# Recognizing a helix-and-loop surface on a Vibrio regulatory protein

A site that mixes hydrocarbon, charge and exposed backbone asks a binder to cover the nonpolar groups while finding partners for any polar groups it takes out of water. A regulatory protein from Vibrio posed this problem for an antibody Fv, with leucine, isoleucine and phenylalanine lying among lysines, glutamates and serines. All structures and binding outcomes described here were computed predictions, and none was measured in an experiment.

Target sequence: MEKIIDELGGSNIAKACSVTPKAVSKWKAKNCLPRTVITGESDYAEKIEALSESKFSTELLISLTKEQLNSTAINRAA

Starting design: VH: QVQLLQSGAELVRPGSSVKISCKASGYTFTSYTMHWVKQRPGQGLEWIGQIKARSGNTHYNGNFRDKATLTADKSSSTAYMHLSSLTSEDSAVYFCARWDSSKMAFDYWGQGTLVTVSA VL: DIQMTQSPASLSVSVGETVTITCRASENILNLLIWYQQKQGKSPQLLVYARGRLADGVPSRFSGSGSGTQYSLKINSLQSEDFGSYYCQHSFSLPFTFGAGTKLEIK

Folding the sequences together gives this model.
């Protein structure tokens, strides 16, 4: 997730998603989007896909978020 | 029993165009993205582009942006690729392939369509 | 665009041998690495996805591994039906790109 945010630009993502730059900085630090992209409560993944002109798909962004959240949960259990 | 059935081999002259079809069956055509891949002997596989069957939205490899045009007919569950201004470099086997978003991979491929561009 | 460097270009091996095919991406593809098998005159078939998950019906003698930029396909106890060409692909970003292929031939 961090790699994609660096390529597209955090300010551009903040504008596209209608969120603060601080929120995008939090996504970068966590290396994932909010869980709301998985539940469908937000459309951030779709907006980032559109910003990238389909270079990075919604499915990719959701998959990276799921993998990061699962990896974080496994590390805490350790 | 997912099947992608492509149109038959084409023998064409330089400067002409060709339209290849890919008829889908055994699944909901509009729920998937169809992709196209070129294979030349000694060149391997090259991704041409994709079309979202539901919306008609496309994305092309930059190498094919002025060569290929992708369309889809939802009523016949058929994807099409139009290749224009043909040269010998366009002689290849062309595949359609279904994108499976859960696998992030092409899970089913058409049988291929041989295009031969000959003076 | 991400370049996929696949090696070796060809192998001549006997049934029962173990082979390893490698694929290097020019940048991190986050385990979004796919392997296809293509038999002569046929279309490619999905073999491995997400680096190491076997497609339905693929025998356990196939395994995928790697991370970051370095990935491998291993075939244990090669069978006669395993001869053909193998291609890696990344699915991290558009455009998708493939390795140049590995032709696996009977010795």
């Amino acid at each position: 997730m961090e790699k994609i945010i660096d390529e597209l630009g955090g300010s551009n993502i903040a504008k596209a998603c209608s969120v603060t730059p601080k929120a995008v900085s939090k996504w970068k630090a966590k290396n994932c989007l909010p869980r709301t992209v998985i539940t469908g409560e937000s459309d951030y993944a779709e907006k980032i896909e559109a910003l990238s002109e389909s270079k990075f798909s919604t499915e990719l962004l959701i998959s990276l978020t799921k993998e990061q959240l699962n990896s974080t949960a496994i590390n805490r259990a350790a | 029993q997912v099947q992608l059935l492509q149109s038959g081999a084409e023998l064409v002259r330089p400067g002409s165009s060709v339209k290849i079809s890919c008829k889908a069956s055994g699944y909901t055509f509009t729920s998937y993205t169809m992709h196209w891949v070129k294979q030349r002997p000694g060149q391997g596989l090259e991704w041409i582009g994709q079309i979202k069957a539901r919306s008609g939205n496309t994305h092309y490899n930059g190498n094919f942006r002025d060569k290929a045009t992708l369309t889809a007919d939802k009523s016949s569950s058929t994807a099409y690729m139009h290749l224009s201004s043909l040269t010998s470099e366009d002689s290849a086997v062309y595949f359609c392939a279904r994108w499976d978003s859960s696998k992030m991979a092409f899970d089913y491929w058409g049988q291929g369509t041989l295009v031969t561009v000959s003076a | 665009d991400i370049q996929m460097t696949q090696s070796p270009a060809s192998l001549s091996v006997s049934v029962g041998e173990t082979v390893t095919i490698t694929c290097r991406a020019s940048e991190n593809i986050l385990n979004l690495l796919i392997w296809y098998q293509q038999k002569q005159g046929k279309s490619p078939q999905l073999l491995v996805y997400a680096r190491g998950r076997l497609a339905d019906g693929v025998p356990s003698r196939f395994s995928g591994s790697g991370s970051g930029t370095q990935y491998s396909l291993k075939i244990n106890s090669l069978q006669s039906e395993d001869f053909g060409s193998y291609y890696c692909q990344h699915s991290f970003s558009l455009p998708f790109t493939f390795g140049a292929g590995t032709k696996l031939e009977i010795k």

Binder residues carry the prefix HC (heavy chain) or LC (light chain), and residues without one belong to the target. Numbering runs sequentially along each chain and follows no antibody convention.

In the starting model, LC F92 lay against K3, I4, F56 and L60, while HC M104 covered L60 and LC L30 covered L64. The target loop from E53 to S57 met HC H59, LC S93 and the backbone of LC L94. HC S101 rested against E59, and salt bridges joined HC K52 to E49 and LC E27 to K3. This was the first working design.

## Trial 1: LC position 93

Swapping S to Q at position 93, in LC CDR3, was predicted to weaken binding greatly. The serine had fitted against K55 and F56, whereas the variant could not be placed reliably on the target. The longer glutamine may have been hard to accommodate in this version of the interface, and the swap was dropped.

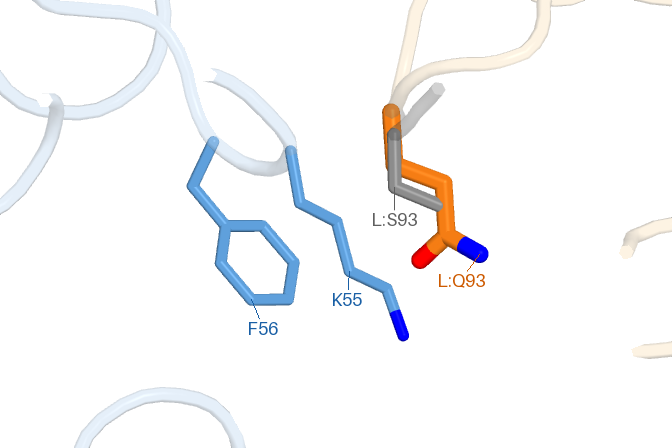
LC S to Q at position 93, with the old side chain in gray, the new one in orange, and target K55 and F56 in blue. Throughout, dashed lines are the polar contacts of just the one model drawn; the text counts only contacts that most of the models share.

## Trial 2: LC positions 28 and 92

This trial combined N to S at position 28 in LC CDR1 with F to I at position 92 in LC CDR3, and it scored far below the working design. LC N28 had only grazed K3, but LC F92 had spanned K3, I4, F56 and L60. No dependable binding mode emerged. Branched isoleucine may have been a poor substitute for a broad ring, although the effects of the two swaps could not be separated.

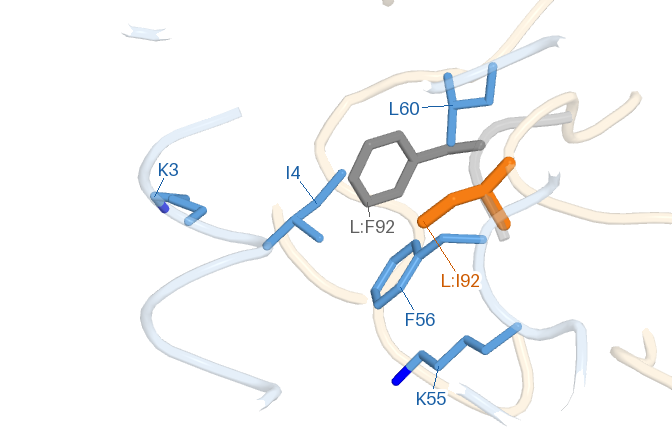
LC F to I at position 92, with target K3, I4, K55, F56 and L60.

## Trial 3: LC position 92

On its own, F to Y at position 92 of the LC was predicted to be severely damaging. Tyrosine retained the ring but brought a hydroxyl to a position that had faced the nonpolar I4, F56 and L60. That group may have lacked a partner in this setting, though the modelled complex was too uncertain to tell. The working design stayed unchanged.

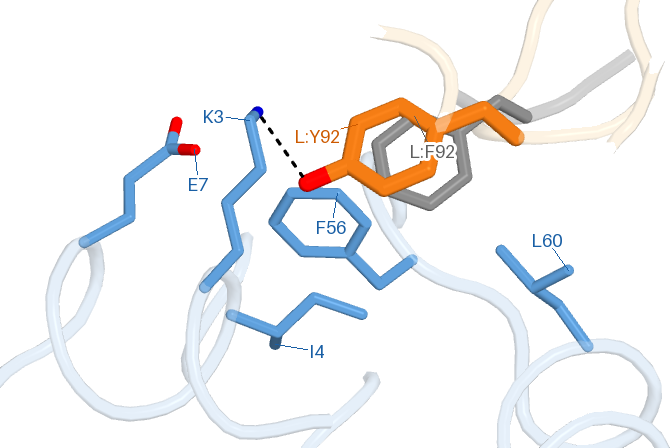
LC F to Y at position 92, with target K3, I4, E7, F56 and L60.

## Trial 4: HC position 33

With T to L at position 33, in HC CDR1, predicted binding was much weaker. The threonine had made no steady target contact, and the variant found no convincing placement. The swap added bulk and removed a hydroxyl, but the contacts did not explain the loss.

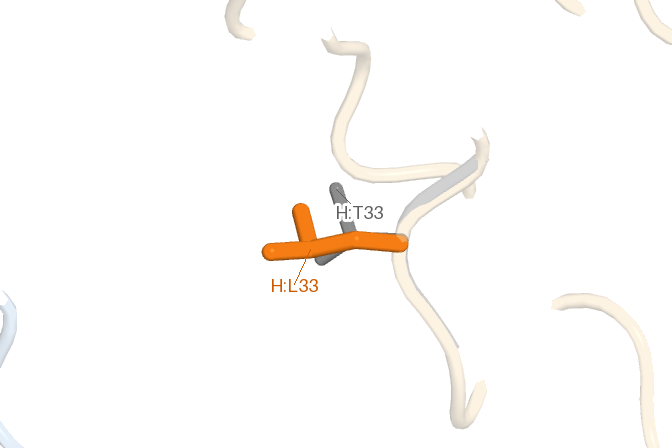
HC T to L at position 33, overlaid on the earlier pose, with no target residue near enough to draw.

## Trial 5: HC position 55

The swap of S to N at position 55, in HC CDR2, underperformed badly in silico. The serine had no consistent partner on the target, and with the larger amide the position of the Fv became uncertain. No lost contact accounted for the result.

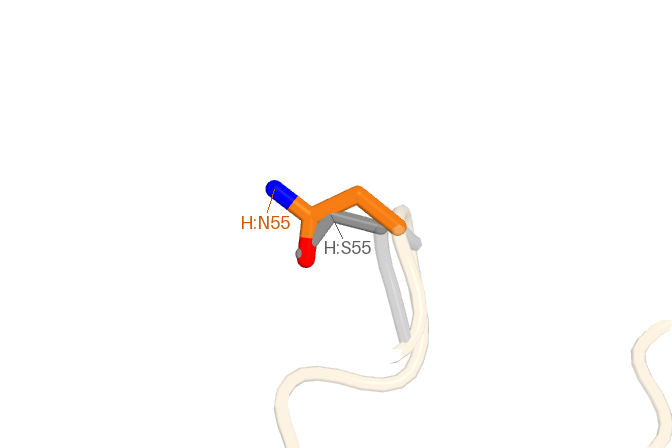
HC S to N at position 55, overlaid on the earlier pose, with no target residue in drawing range.

## Trial 6: LC positions 27 and 94

Together, E to N at position 27 in LC CDR1 and L to E at position 94 in LC CDR3 scored far below the working design. LC E27 had paired with K3, and LC L94 had shared a backbone hydrogen bond with K55. The variant gave no trustworthy complex. Either removing the charge opposite K3 or introducing a carboxylate beside the target loop could have been responsible, and neither swap was kept.

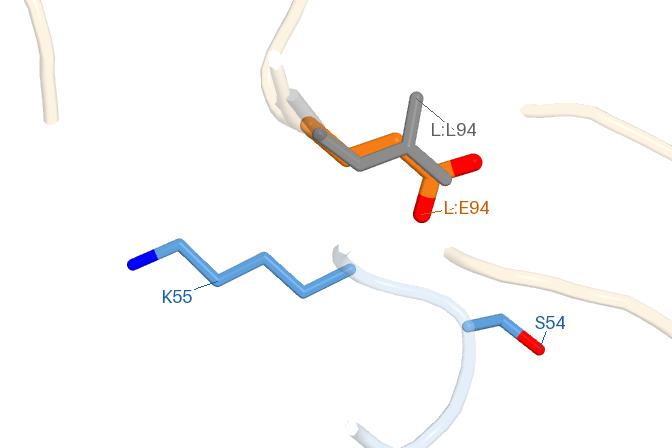
LC L to E at position 94, overlaid on the earlier pose beside target S54 and K55.

## Trial 7: HC position 52

Changing K to Y at position 52, in HC CDR2, was predicted to weaken binding sharply. The lysine had formed a salt bridge with E49, while the variant had no well-defined docking. A neutral, rigid ring was probably ill suited to a place held by a flexible, charged chain. The starting sequence remained the working design.

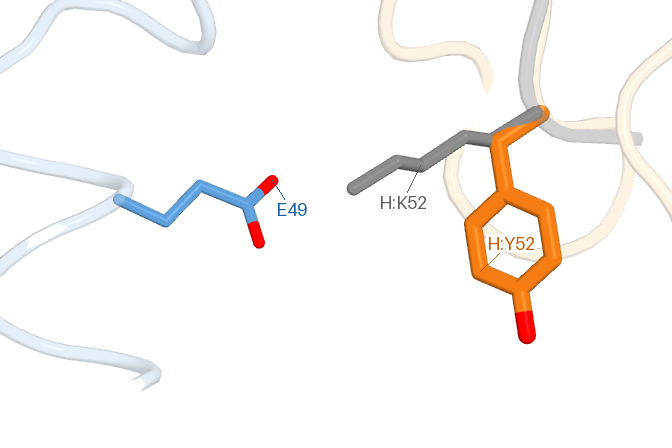
HC K to Y at position 52, overlaid on the earlier pose beside target E49.

## Trial 8: LC positions 92 and 94

The pairing of F to Y at position 92 with L to H at position 94, both in LC CDR3, was predicted to strengthen binding greatly. LC Y92 covered K3, I4, F56 and L60, as the phenylalanine had. LC H94 preserved the backbone hydrogen bond with K55 and added a hydrogen bond to the backbone of S54. Elsewhere, the bridge from HC K52 to E49 was lost.

This variant differed from that of trial 3 only by the histidine, which was therefore decisive when tyrosine was present. Unlike leucine, its side chain could form hydrogen bonds, and it plausibly anchored the two loops together. Whether the tyrosine itself helped remained unknown. Both swaps entered the working design.

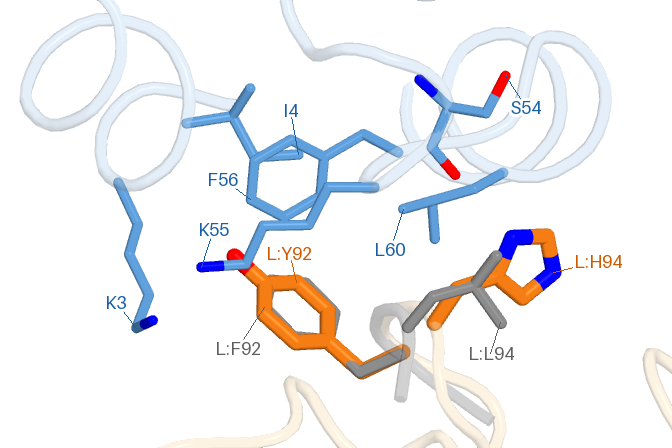
LC F to Y at position 92 and L to H at position 94, with target K3, I4, S54, K55, F56 and L60.

## Trial 9: LC position 32

A variant with L to Y at position 32, in LC CDR1, outperformed the working design in silico. The leucine had only brushed L60 and L64. Tyrosine lay along L60, S63 and L64, forming hydrogen bonds to S63 and the backbone of L64, while LC L30 lost its contact with L64. A ring tipped with a hydroxyl appeared to suit this partly nonpolar, partly polar helix face. The swap was carried forward.

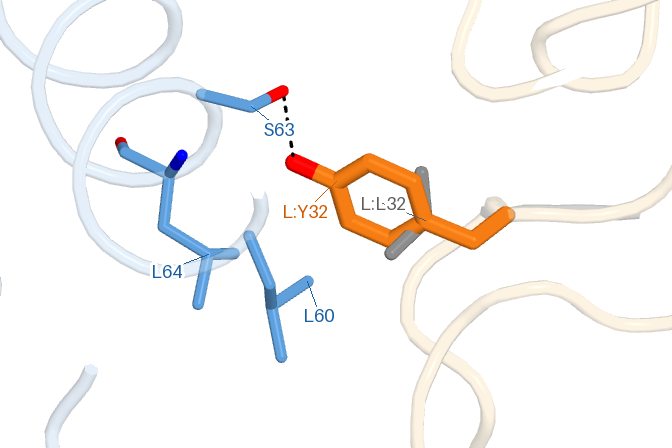
LC L to Y at position 32, with target L60, S63 and L64.

## Trial 10: HC position 52

Predicted binding was far weaker after the swap of K to R at position 52 of the HC. The lysine had no steady target partner at this stage, and the arginine variant could not be positioned with confidence, so the contacts offered no explanation. Conserving the positive charge was evidently insufficient, and lysine stayed.

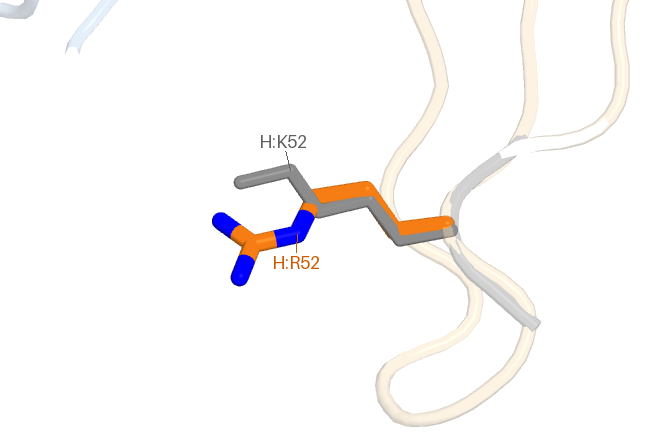
HC K to R at position 52, overlaid on the earlier pose, with no target residue close enough to show.

## Trial 11: HC position 99

The swap of W to F at position 99, in HC CDR3, was predicted to be advantageous. Tryptophan had donated a hydrogen bond to E59, which phenylalanine scarcely reached. However, HC T33 now formed a hydrogen bond to E59, HC K52 regained its bridge with E49, and LC R53 in CDR2 paired with E67. The smaller ring may have let the Fv settle so that other polar groups met their partners. It became part of the working design.

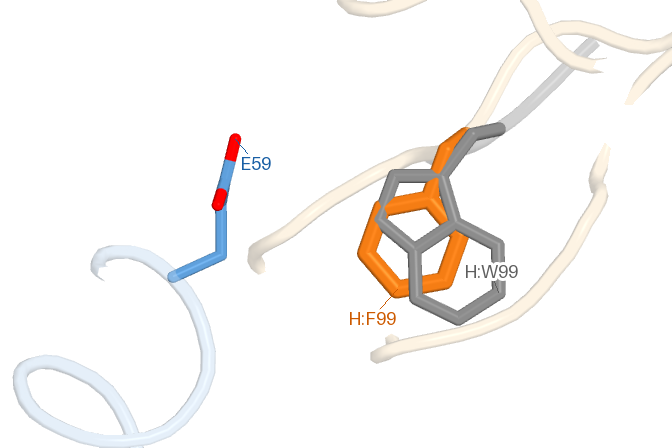
HC W to F at position 99, with target E59.

## Trial 12: LC position 93

Tried in the new background, S to Q at position 93 of the LC was predicted to be tolerated, with no clear change in binding. Glutamine lay against K55 and F56 as serine had. HC F99 gained contact with E59, but the bridges from LC E27 to K3 and LC R53 to E67 disappeared, as did the contact of LC Y92 with I4. The contrast with trial 1 suggested that the revised interface could better absorb this swap, although it was not adopted.

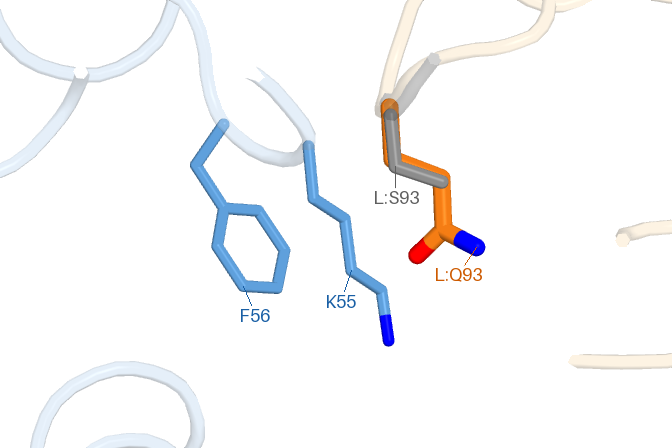
LC S to Q at position 93, with target K55 and F56.

## Trial 13: HC position 58

With T to A at position 58, in HC CDR2, the variant scored about level with the working design. Neither residue engaged the target steadily, which was consistent with the hydroxyl being dispensable. LC R53 parted from E67 and LC Y92 from I4 at no evident cost. The threonine was retained.

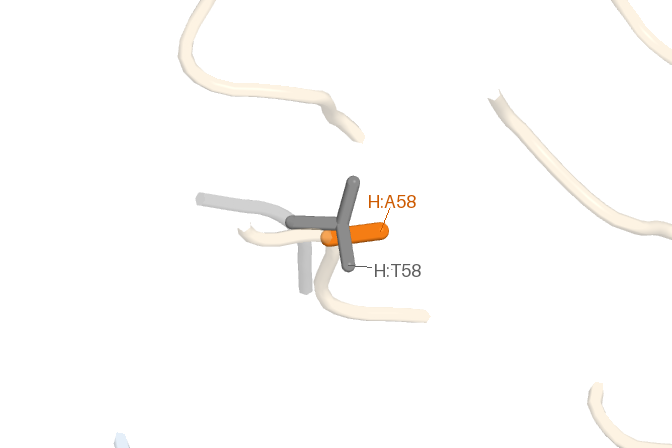
HC T to A at position 58, with no target residue near enough to draw.

## Trial 14: HC position 52

Repeated on the current working design, K to R at position 52 of the HC was predicted to be highly damaging. Lysine had paired with E49, whereas arginine lay against E46, formed a salt bridge with it and made a hydrogen bond to the backbone of V37. The LC bridges to K3 and E67 and the contact of LC Y92 with I4 were lost, but the same losses had been harmless in trial 12. The larger guanidinium group may have favored a poorer overall fit despite its new contacts. The swap was rejected.

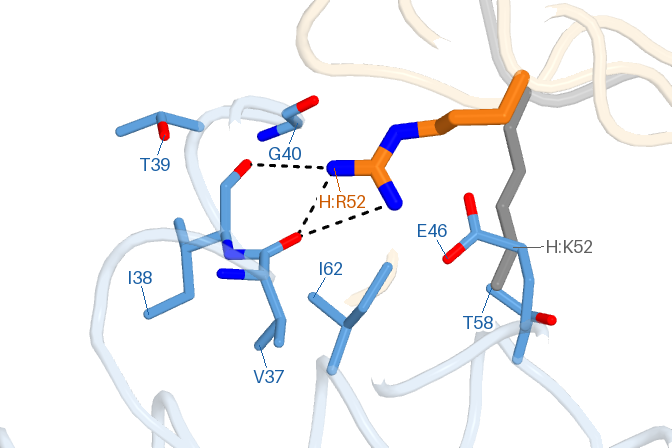
HC K to R at position 52, with the old binder overlaid on the new pose and target residues including V37 and E46.

## Trial 15: HC position 59

Swapping H to G at position 59, in HC CDR2, left predicted binding about the same. Histidine had rested against S54, which glycine only skimmed. HC K52 gained a salt bridge with E59, and HC F99 made fuller contact with that residue, while the LC bridges to K3 and E67 and the contact of LC Y92 with I4 lapsed. Gains may have balanced losses, and the working design kept its histidine.

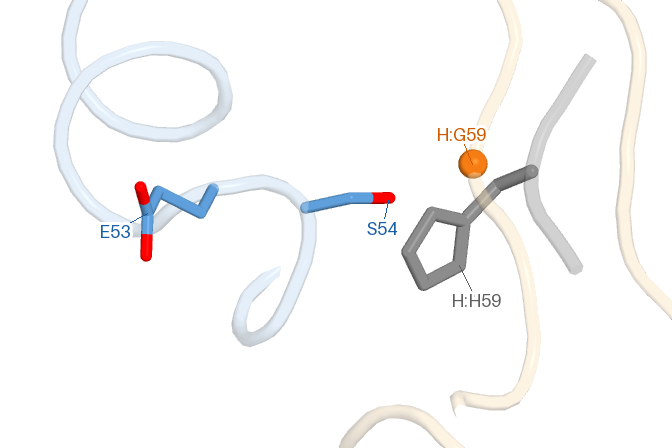
HC H to G at position 59, with target E53 and S54.

## What the target asked of a binder

The best design came from trial 11 and scored far above the start. It carried L to Y at position 32, F to Y at position 92 and L to H at position 94 in the LC, with W to F at position 99 in the HC.

Final design: VH: QVQLLQSGAELVRPGSSVKISCKASGYTFTSYTMHWVKQRPGQGLEWIGQIKARSGNTHYNGNFRDKATLTADKSSSTAYMHLSSLTSEDSAVYFCARFDSSKMAFDYWGQGTLVTVSA VL: DIQMTQSPASLSVSVGETVTITCRASENILNYLIWYQQKQGKSPQLLVYARGRLADGVPSRFSGSGSGTQYSLKINSLQSEDFGSYYCQHSYSHPFTFGAGTKLEIK

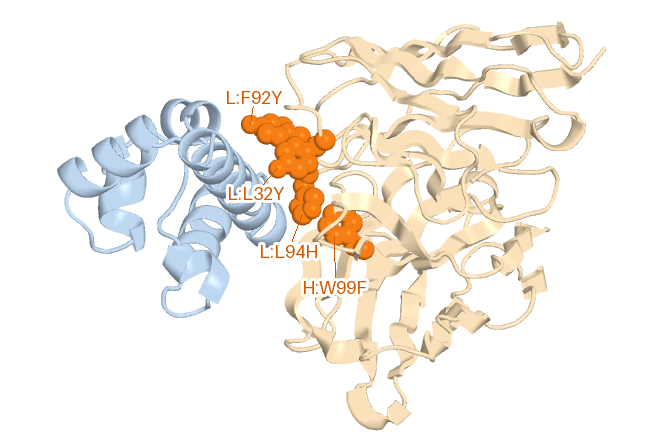
The whole final complex, with the target in pale blue, the binder in pale orange and the side chains that differ from the start as orange spheres.

The predictions favored LC rings that combined surface coverage with hydrogen bonding. LC Y32 did both along L60, S63 and L64. LC Y92 covered I4, F56 and L60 and, in the final model, formed a hydrogen bond to K3. LC H94 held the backbone of S54 and K55, with LC S93 alongside it.

In the HC, the predictions favored phenylalanine over tryptophan at position 99, a hydrogen-bonding threonine at position 33 facing E59, and lysine at position 52 facing E49. HC S101 against E59 and HC M104 across E59, L60 and S63 filled out the interface, though neither was varied. The LC bridges to K3 and E67 appeared less important, as did the side chains of HC T58 and HC H59.

The changes to avoid, according to the predictions, were arginine or tyrosine at HC position 52, leucine at HC position 33 and asparagine at HC position 55. Isoleucine at LC position 92 and glutamate at LC position 94 were suspect, but each was seen only alongside another swap. Some choices depended on context: glutamine at LC position 93 was tolerated only in the improved interface, and LC Y92 was favored only in the company of LC H94.